User: An exposed phenylalanine sits on a helix of this bacterial thioredoxin. How does a minibinder of 89 residues engage it and its surroundings?

The target is: MLDNGNFDQEILEKKNVALITFTADWCRPCLLQKPVIKNLAERYANRAVIESIDVDSHEELANRYGARTLPTTVLFAQGEIIETLAGYQSEEFLISYLDMILAEVAKAAQDS

The starting binder is: HLSSGERRRLRRRLKRLKRKLFRARIRLKFLFIKMEFVVRAYLNNDDGDEDERRRLVEEYESLAEQAAEQKKKIERVRREIMEVMRELQ

Backbone model:
Amino acid sequence: MLDNGNFDQEILEKKNVALITFTADWCRPCLLQKPVIKNLAERYANRAVIESIDVDSHEELANRYGARTLPTTVLFAQGEIIETLAGYQSEEFLISYLDMILAEVAKAAQDS
Amino acid sequence: HLSSGERRRLRRRLKRLKRKLFRARIRLKFLFIKMEFVVRAYLNNDDGDEDERRRLVEEYESLAEQAAEQKKKIERVRREIMEVMRELQ
């Protein structure tokens, strides 16, 4: 589970492929995104870090990644932001994007 | 033959170029994924109005233009990488 204490280690230092969605309990569109994130976490277990972060209990992280509108999904790879996606994102689109990122990371590791 | 300082400088440049290539390739594939979803939205918009269909066409054309620019960037970066690797021989 990601928090302020381990985020940098898990995402930036270990360079995990990650999909992080910033949410809040008062955010009505986040209710639609929540089951998508849950399904992705199951699908990508052991291949990517997929988590939701509550902006009200993680203000520093929310400010760092510009989560001004909610939901906001940030994709990471190689210790960097790959993309920031505002608003609801369909499960199919996120699967396509995650599969592509995982493939490119694997290709880059072979070329090292 | 290169000095140790020259070799380190070239290796740092190569690392930067490889990261640039990685980002550009991801960006290009992201654009293709978006273009596919735009096409599907257009084809499935039987109940949509003319303005929405026009918007989707404009979005596709903008994405295609961006993809063409990314392809050019990828080729340039690949060429720079080959040059640096040749100098490191």

Model: That residue is the target's Phe93, which shares a helix with Glu92, Tyr97, Met100 and Glu104, beside a strand bearing Glu80, Ile82 and Glu83. The binder lays its first helix across this surface. Every structure and binding outcome here is a computed prediction rather than a measurement.

User: Call the best design so far the incumbent, and make each mutant from it. Is R23F an upgrade?

Model: Yes, a predicted upgrade. The binder's Arg23 forms a salt bridge with the target's Glu80, whereas Phe23 packs against both Glu80 and Ile82. The binder's Arg19 also gains a hydrogen bond to the backbone of the target's Gln78. Covering the nonpolar Ile82 seems worth more than an exposed ion pair. This mutant becomes the incumbent.

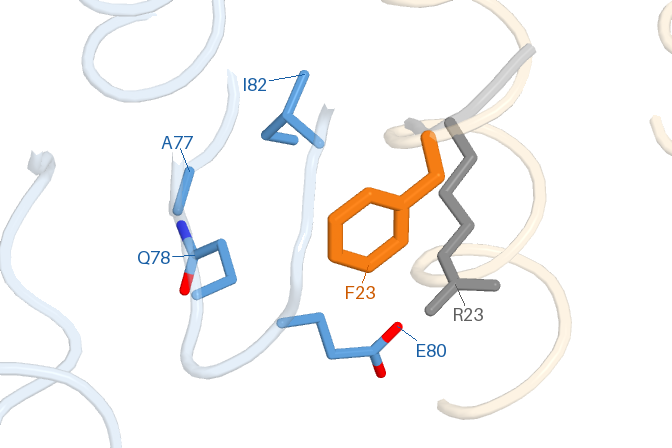
R23F near the target's Gln78, Glu80 and Ile82, with the old side chain gray, the new one orange and target residues blue. Each close-up shows one of several predicted models, with close polar atoms joined by dashes; the discussion ignores those that don't recur across predictions.

User: In what direction, if any, would F37Y move binding?

Model: Downward, by prediction. The binder's Phe37 rests on the target's Glu92 and Phe93, and so does tyrosine, so the contacts don't explain the decline. The added hydroxyl may be costly to shield from water. Phe37 stays.

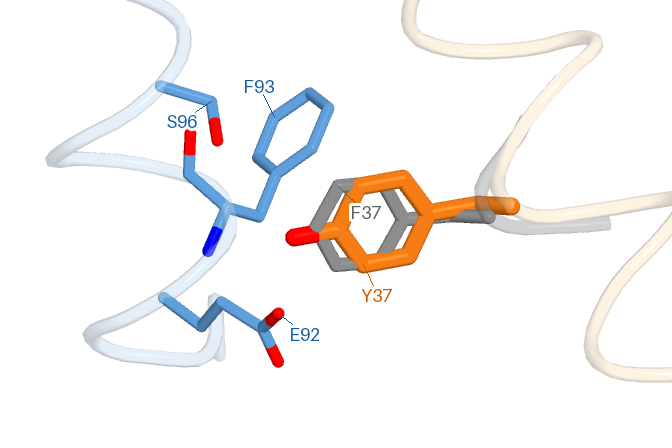
F37Y beside the target's Glu92, Phe93 and Ser96.

User: Is complex formation favoured or disfavoured by K34V with F37I?

Model: Strongly disfavoured in the model. The binder's Lys34 lies against the target's Phe93, while the shorter valine makes no lasting contact. Ile37 keeps Phe93 but loses Glu92, and the binder's Lys29 stops packing on the target's Glu104. Either mutation could be responsible, and neither is kept.

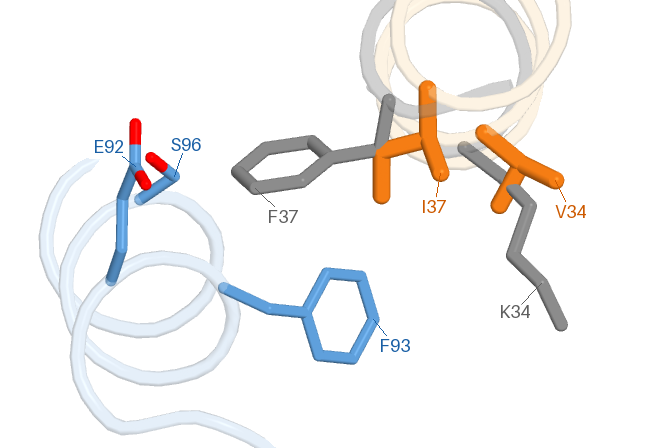
K34V and F37I near the target's Glu92, Phe93 and Ser96.

User: Does K34R damage the interface?

Model: No, binding is expected to hold. Arginine packs against the target's Phe93 just as lysine does. Both offer a long hydrocarbon stem with a positive tip, which probably makes them interchangeable here. With no gain, the incumbent keeps Lys34.

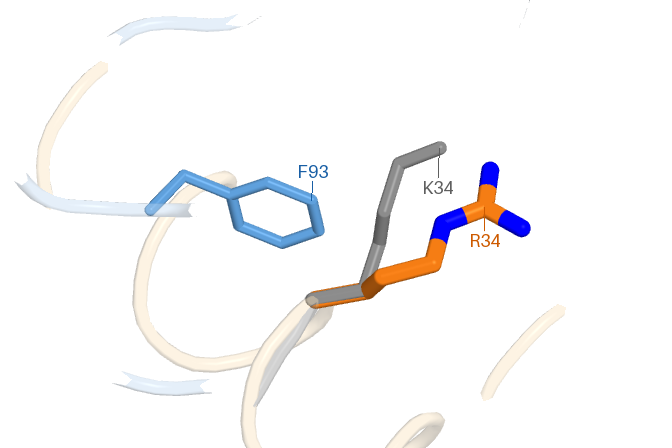
K34R next to the target's Phe93.

User: If we introduce K29Y and F37M, should the binder improve?

Model: No, expect a decline. The binder's Lys29 packs on the target's Met100 and Glu104 and pairs with the latter's charge, though it also sits near the like-charged Lys107. Tyr29 retains only Met100. Met37 touches the target's Phe93 but not Glu92. Packing shifts elsewhere too, with the binder's Ile26 exchanging the target's Met100 for Tyr97. The blame can't be apportioned, and both mutations are dropped.

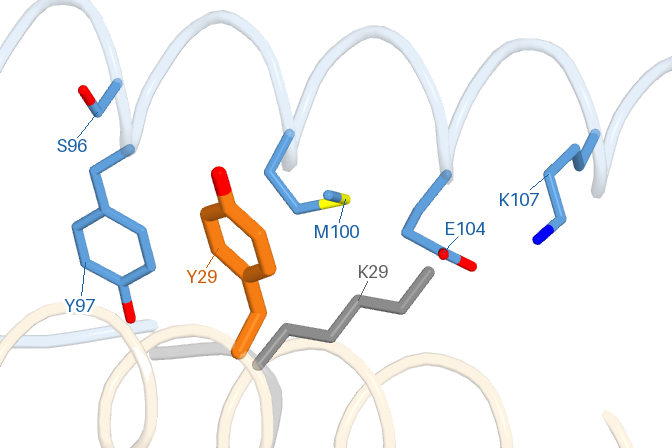
K29Y among the target's Tyr97, Met100, Glu104 and Lys107.

User: Characterise the binding outcome of F37Q.

Model: Severely impaired, according to the prediction. Glutamine still meets the target's Phe93 but loses Glu92. Further along, the binder's Ile33 comes off the target's Met100, and its Lys29 no longer packs on Glu104. A flexible polar amide seems a poor substitute for a broad nonpolar ring, so the incumbent stands.

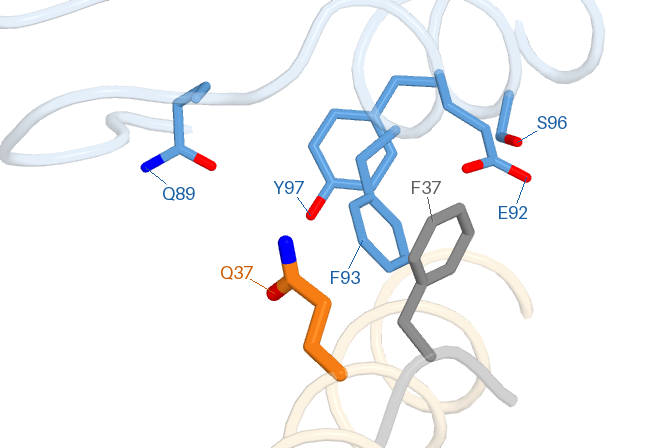
F37Q near the target's Glu92, Phe93, Ser96 and Tyr97.

User: Is F37L an upgrade?

Model: No, a large predicted downgrade. Leucine is hydrophobic, yet it too holds only the target's Phe93 and gives up Glu92. The binder's Phe22 picks up the target's Ala77, while its Lys29 loses packing on Glu104. Being nonpolar is apparently not enough at position 37, where the ring's reach and flat shape may matter too. Phe37 remains.

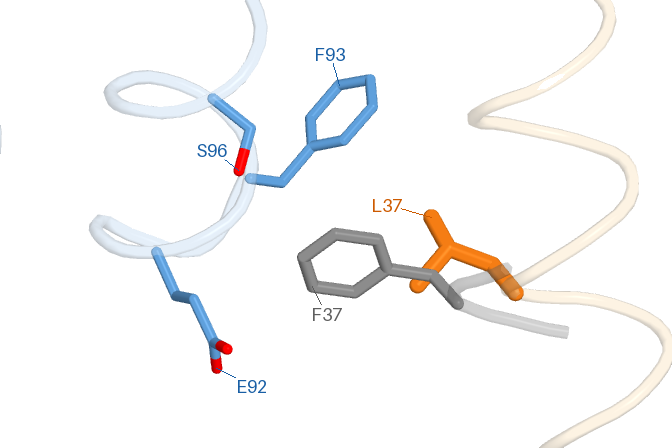
F37L beside the target's Glu92, Phe93 and Ser96.

User: Which way, if any, would F37R move binding?

Model: The model points downward. Arginine could in principle pair with the target's Glu92, but it only packs on Phe93. The binder also loses a salt bridge from Arg27 to the target's Glu83, along with Ile33's contact with Met100. A nearby opposite charge is no guarantee of a salt bridge. The mutation is discarded.

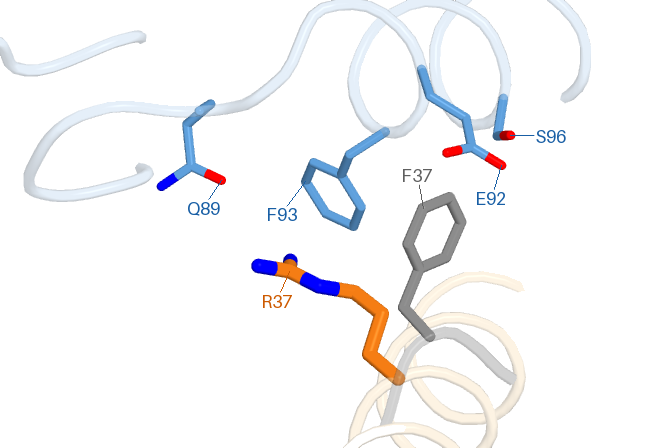
F37R near the target's Gln89, Glu92, Phe93 and Ser96.

User: Do F37Q and N44D together favour or disfavour the complex?

Model: They are predicted to disfavour it heavily. The binder's position 44 makes no steady contact as either asparagine or aspartate. Gln37 again loses the target's Glu92, and the binder's Ile33 again leaves Met100. F37Q alone produces a similar drop, so it probably accounts for this one. Neither mutation goes forward.

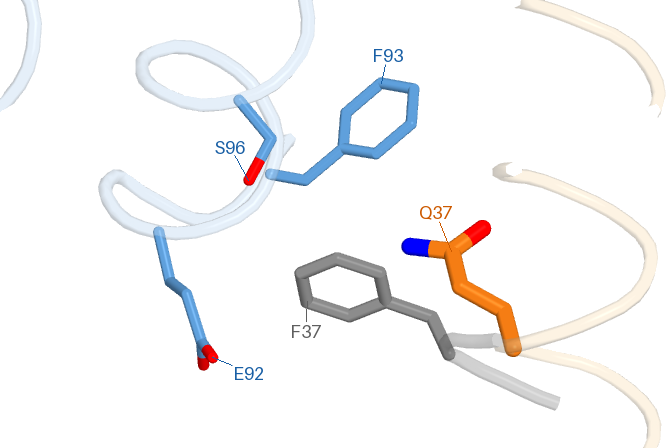
F37Q, from the mutant that also carries N44D, by the target's Glu92, Phe93 and Ser96.

User: Can you tell me whether F30M harms the interface?

Model: It is expected to benefit binding. In the incumbent, the binder's Phe30 lies on the target's Glu83 and Tyr97. Methionine keeps both and adds Ile82 and Met100. Its flexible chain plausibly follows the nonpolar surface between strand and helix better than a rigid ring does. Although the binder's Arg27 loses its salt bridge to Glu83, this mutant, carrying R23F and F30M, is the new incumbent.

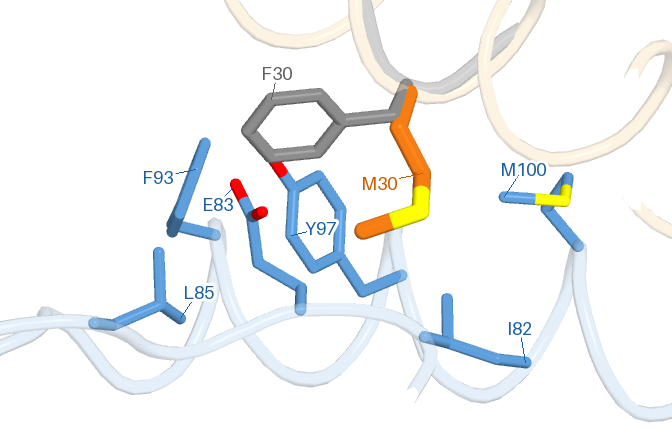
F30M among the target's Ile82, Glu83, Tyr97 and Met100.

User: Should we expect an improvement from I26V?

Model: No, expect no meaningful change. The binder's Ile26 packs against the target's Ile82, Met100 and Glu104, and valine reaches them all despite being a carbon smaller. That extra carbon appears dispensable. The incumbent retains Ile26.

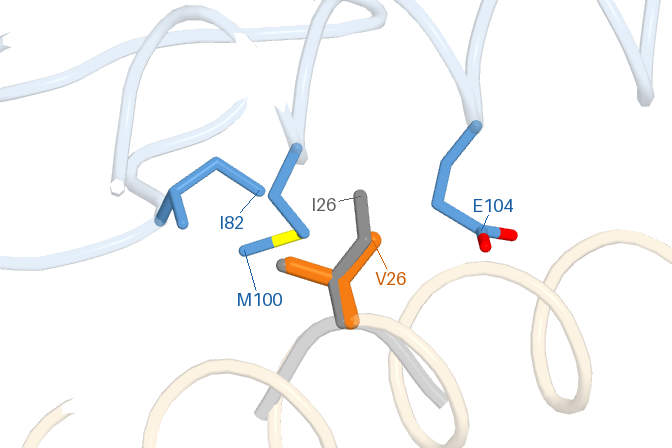
I26V facing the target's Ile82, Met100 and Glu104.

User: How would you characterise F37Q now that Met30 is in place?

Model: Impaired predicted binding, though the drop is smaller than before. Glutamine once more keeps the target's Phe93 without Glu92, and this time the binder's Lys34 slips off Phe93 as well. Better packing at position 30 doesn't seem to make the ring expendable, so Phe37 is retained.

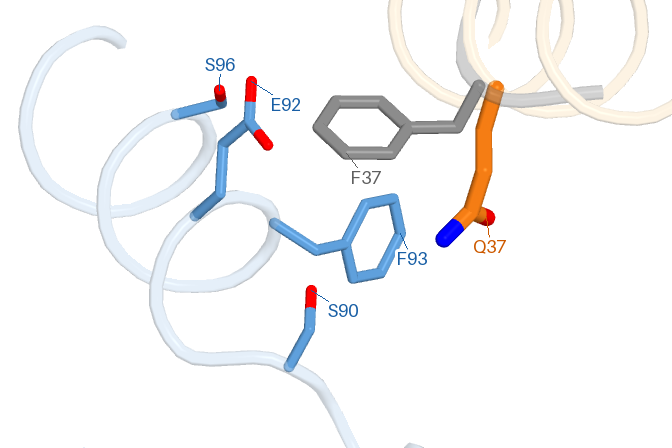
F37Q near the target's Ser90, Glu92, Phe93 and Ser96.

User: Is I33V plus F37L an upgrade?

Model: No, the prediction is a major downgrade. The binder's Ile33 touches the target's Phe93, Ser96, Tyr97 and Met100; valine falls short of Tyr97. Leu37 misses Glu92 again, and the binder's Met30 loses the target's Glu83. Since F37L fares badly by itself on an earlier incumbent, the valine's own effect is unclear. Both are set aside.

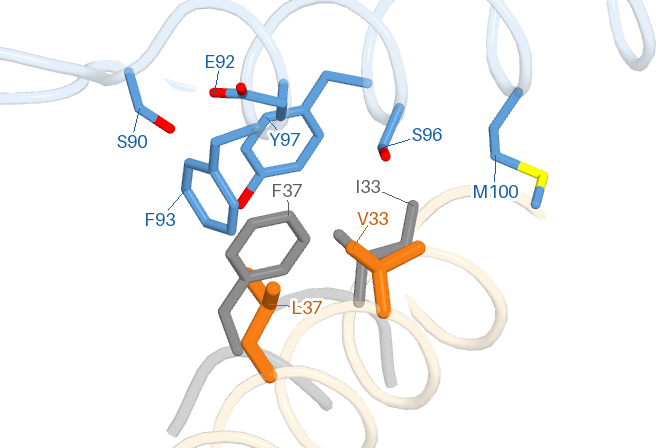
I33V and F37L along the target's Glu92, Phe93, Tyr97 and Met100.

User: In what direction would K15R with I26V shift binding?

Model: In neither; predicted binding stays put. The binder's position 15 has no stable contact with the target as lysine or arginine, and Val26 reproduces isoleucine's packing on the target's Ile82, Met100 and Glu104. This agrees with I26V alone, and the incumbent is unchanged.

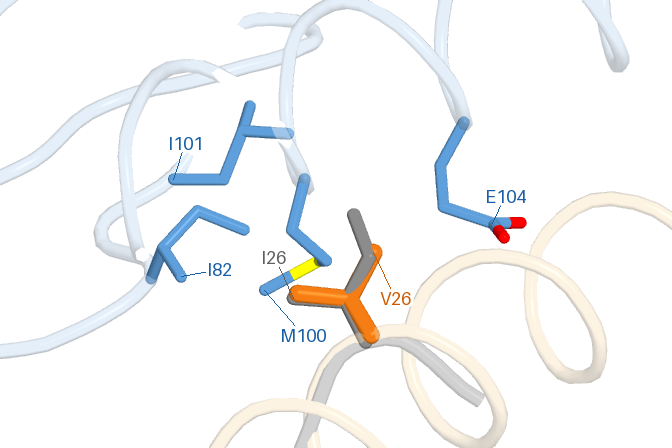
I26V, from the mutant that also carries K15R, by the target's Ile82, Met100 and Glu104.

User: Is complex formation favoured or disfavoured by I26V with K29G?

Model: Favoured, the model says. Val26 preserves its contacts, while Gly29 gives up lysine's salt bridge with the target's Glu104 and only grazes Met100. Elsewhere, the binder's Lys18 gains a hydrogen bond to the backbone of the target's Asp111, its Arg25 packs onto Glu104, and its Phe22 trades Ala108 for Ala77.

Glycine usually destabilises helices, but removing a long side chain may let this one settle differently against the target. I26V alone is neutral, which points to K29G, though glycine is never tried without the valine. Both mutations join the incumbent.

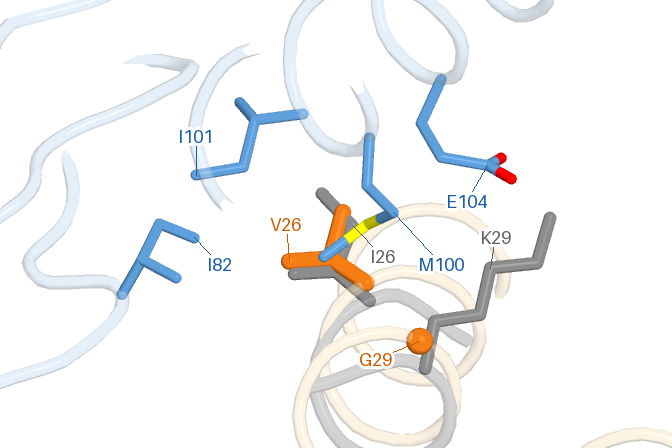
I26V and K29G opposite the target's Ile82, Met100, Ile101 and Glu104.

User: Would K18T with F22I damage the interface?

Model: Yes, binding is predicted to suffer badly. Thr18 loses lysine's hydrogen bond to the target's Asp111. The binder's Phe22 nestles among the target's Ala77, Gln78, Glu104 and Val105, whereas isoleucine touches only Ala108. The binder's Phe23 also leaves Ile82. Losing the ring looks costly, but the two effects can't be separated. The incumbent keeps Lys18 and Phe22.

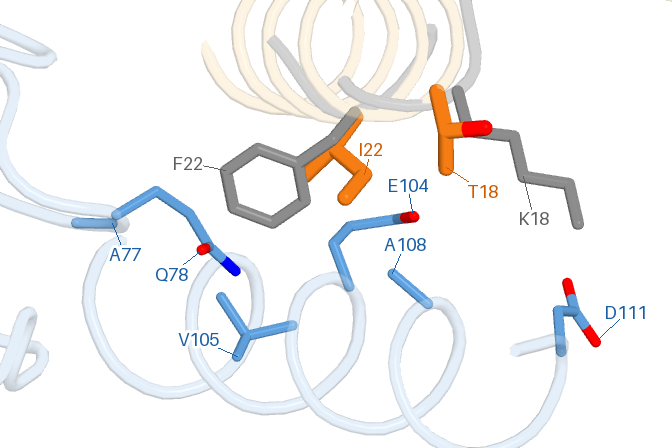
K18T and F22I near the target's Gln78, Glu104, Val105, Ala108 and Asp111.

User: If we introduce F22P, should the binder improve?

Model: No, expect a steep decline. Of the ring's partners on the target, proline merely brushes Glu104. The binder's Lys18 and Arg19 lose their hydrogen bonds to the target's backbone, and its Arg25 stops packing on Glu104. Proline is small and lacks the amide hydrogen a helix needs, so lost packing and helix distortion may both contribute. Phe22 stays.

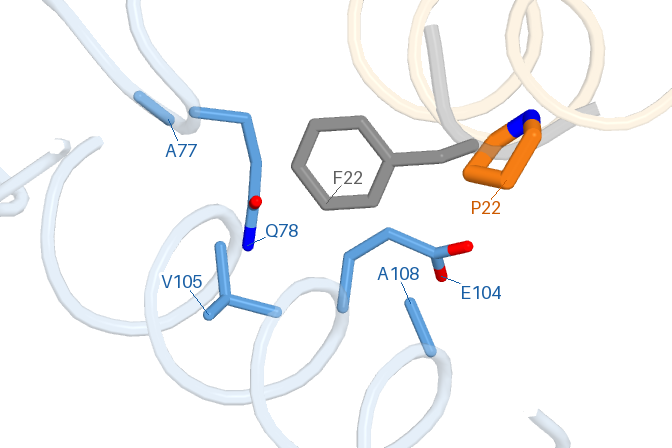
F22P near the target's Ala77, Gln78, Glu104 and Val105.

User: Characterise the binding outcome of I33F.

Model: Greatly impaired in the prediction. Phenylalanine touches the same target residues as isoleucine: Phe93, Ser96, Tyr97 and Met100. The binder's Met30, however, loses Met100. That alone hardly explains so large a drop, but the ring may be too bulky for this spot and crowd its neighbours. Ile33 is kept.

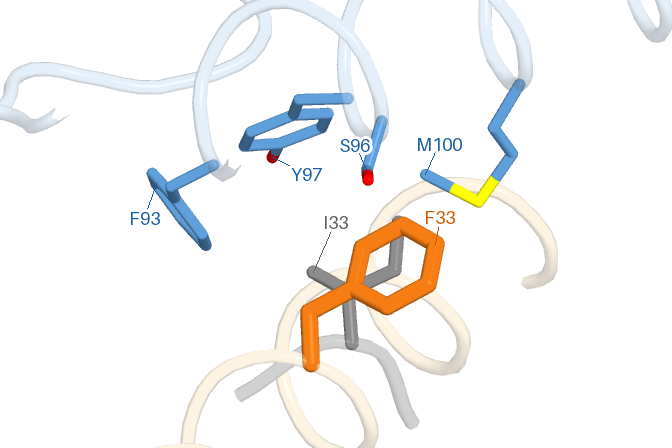
I33F against the target's Phe93, Ser96, Tyr97 and Met100.

User: Which design comes out best?

Model: The one carrying R23F, I26V, K29G and F30M. It is predicted to bind far better than the start, and its interface is modelled with confidence.

Its sequence is: HLSSGERRRLRRRLKRLKRKLFFARVRLGMLFIKMEFVVRAYLNNDDGDEDERRRLVEEYESLAEQAAEQKKKIERVRREIMEVMRELQ

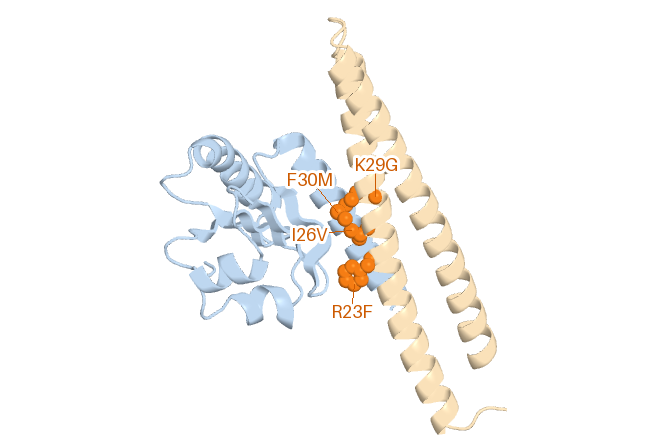
The whole final complex, with the target pale blue, the binder pale orange and side chains that differ from the start as orange spheres.

User: So what does this target want from a binder?

Model: The predictions favour a helix with a nonpolar face and a phenylalanine toward each end of it. The binder's Phe37 covers the target's Glu92 and Phe93, and every replacement tried fares worse. Its Phe22 sits against the target's Ala77, Gln78, Glu104 and Val105, while its Phe23 outdoes arginine over Glu80 and Ile82.

In between, fit appears to matter more than bulk. The binder does well with valine or isoleucine at 26, flexible methionine at 30 and isoleucine at 33, all touching the target's Met100. Glycine at 29 is favoured, at least alongside Val26.

Around the edge, positive side chains complement the target's acidic ones, with the binder's Arg19 meeting Glu80, Arg25 meeting Glu104, Lys34 meeting Glu83 and Arg40 meeting Glu92. Arginine also serves at 34. Salt bridges can be traded away, however, since each improving mutant gives one up.

The predictions argue against replacing Phe37, even with tyrosine or leucine, against putting proline in place of Phe22, and against enlarging Ile33 to phenylalanine.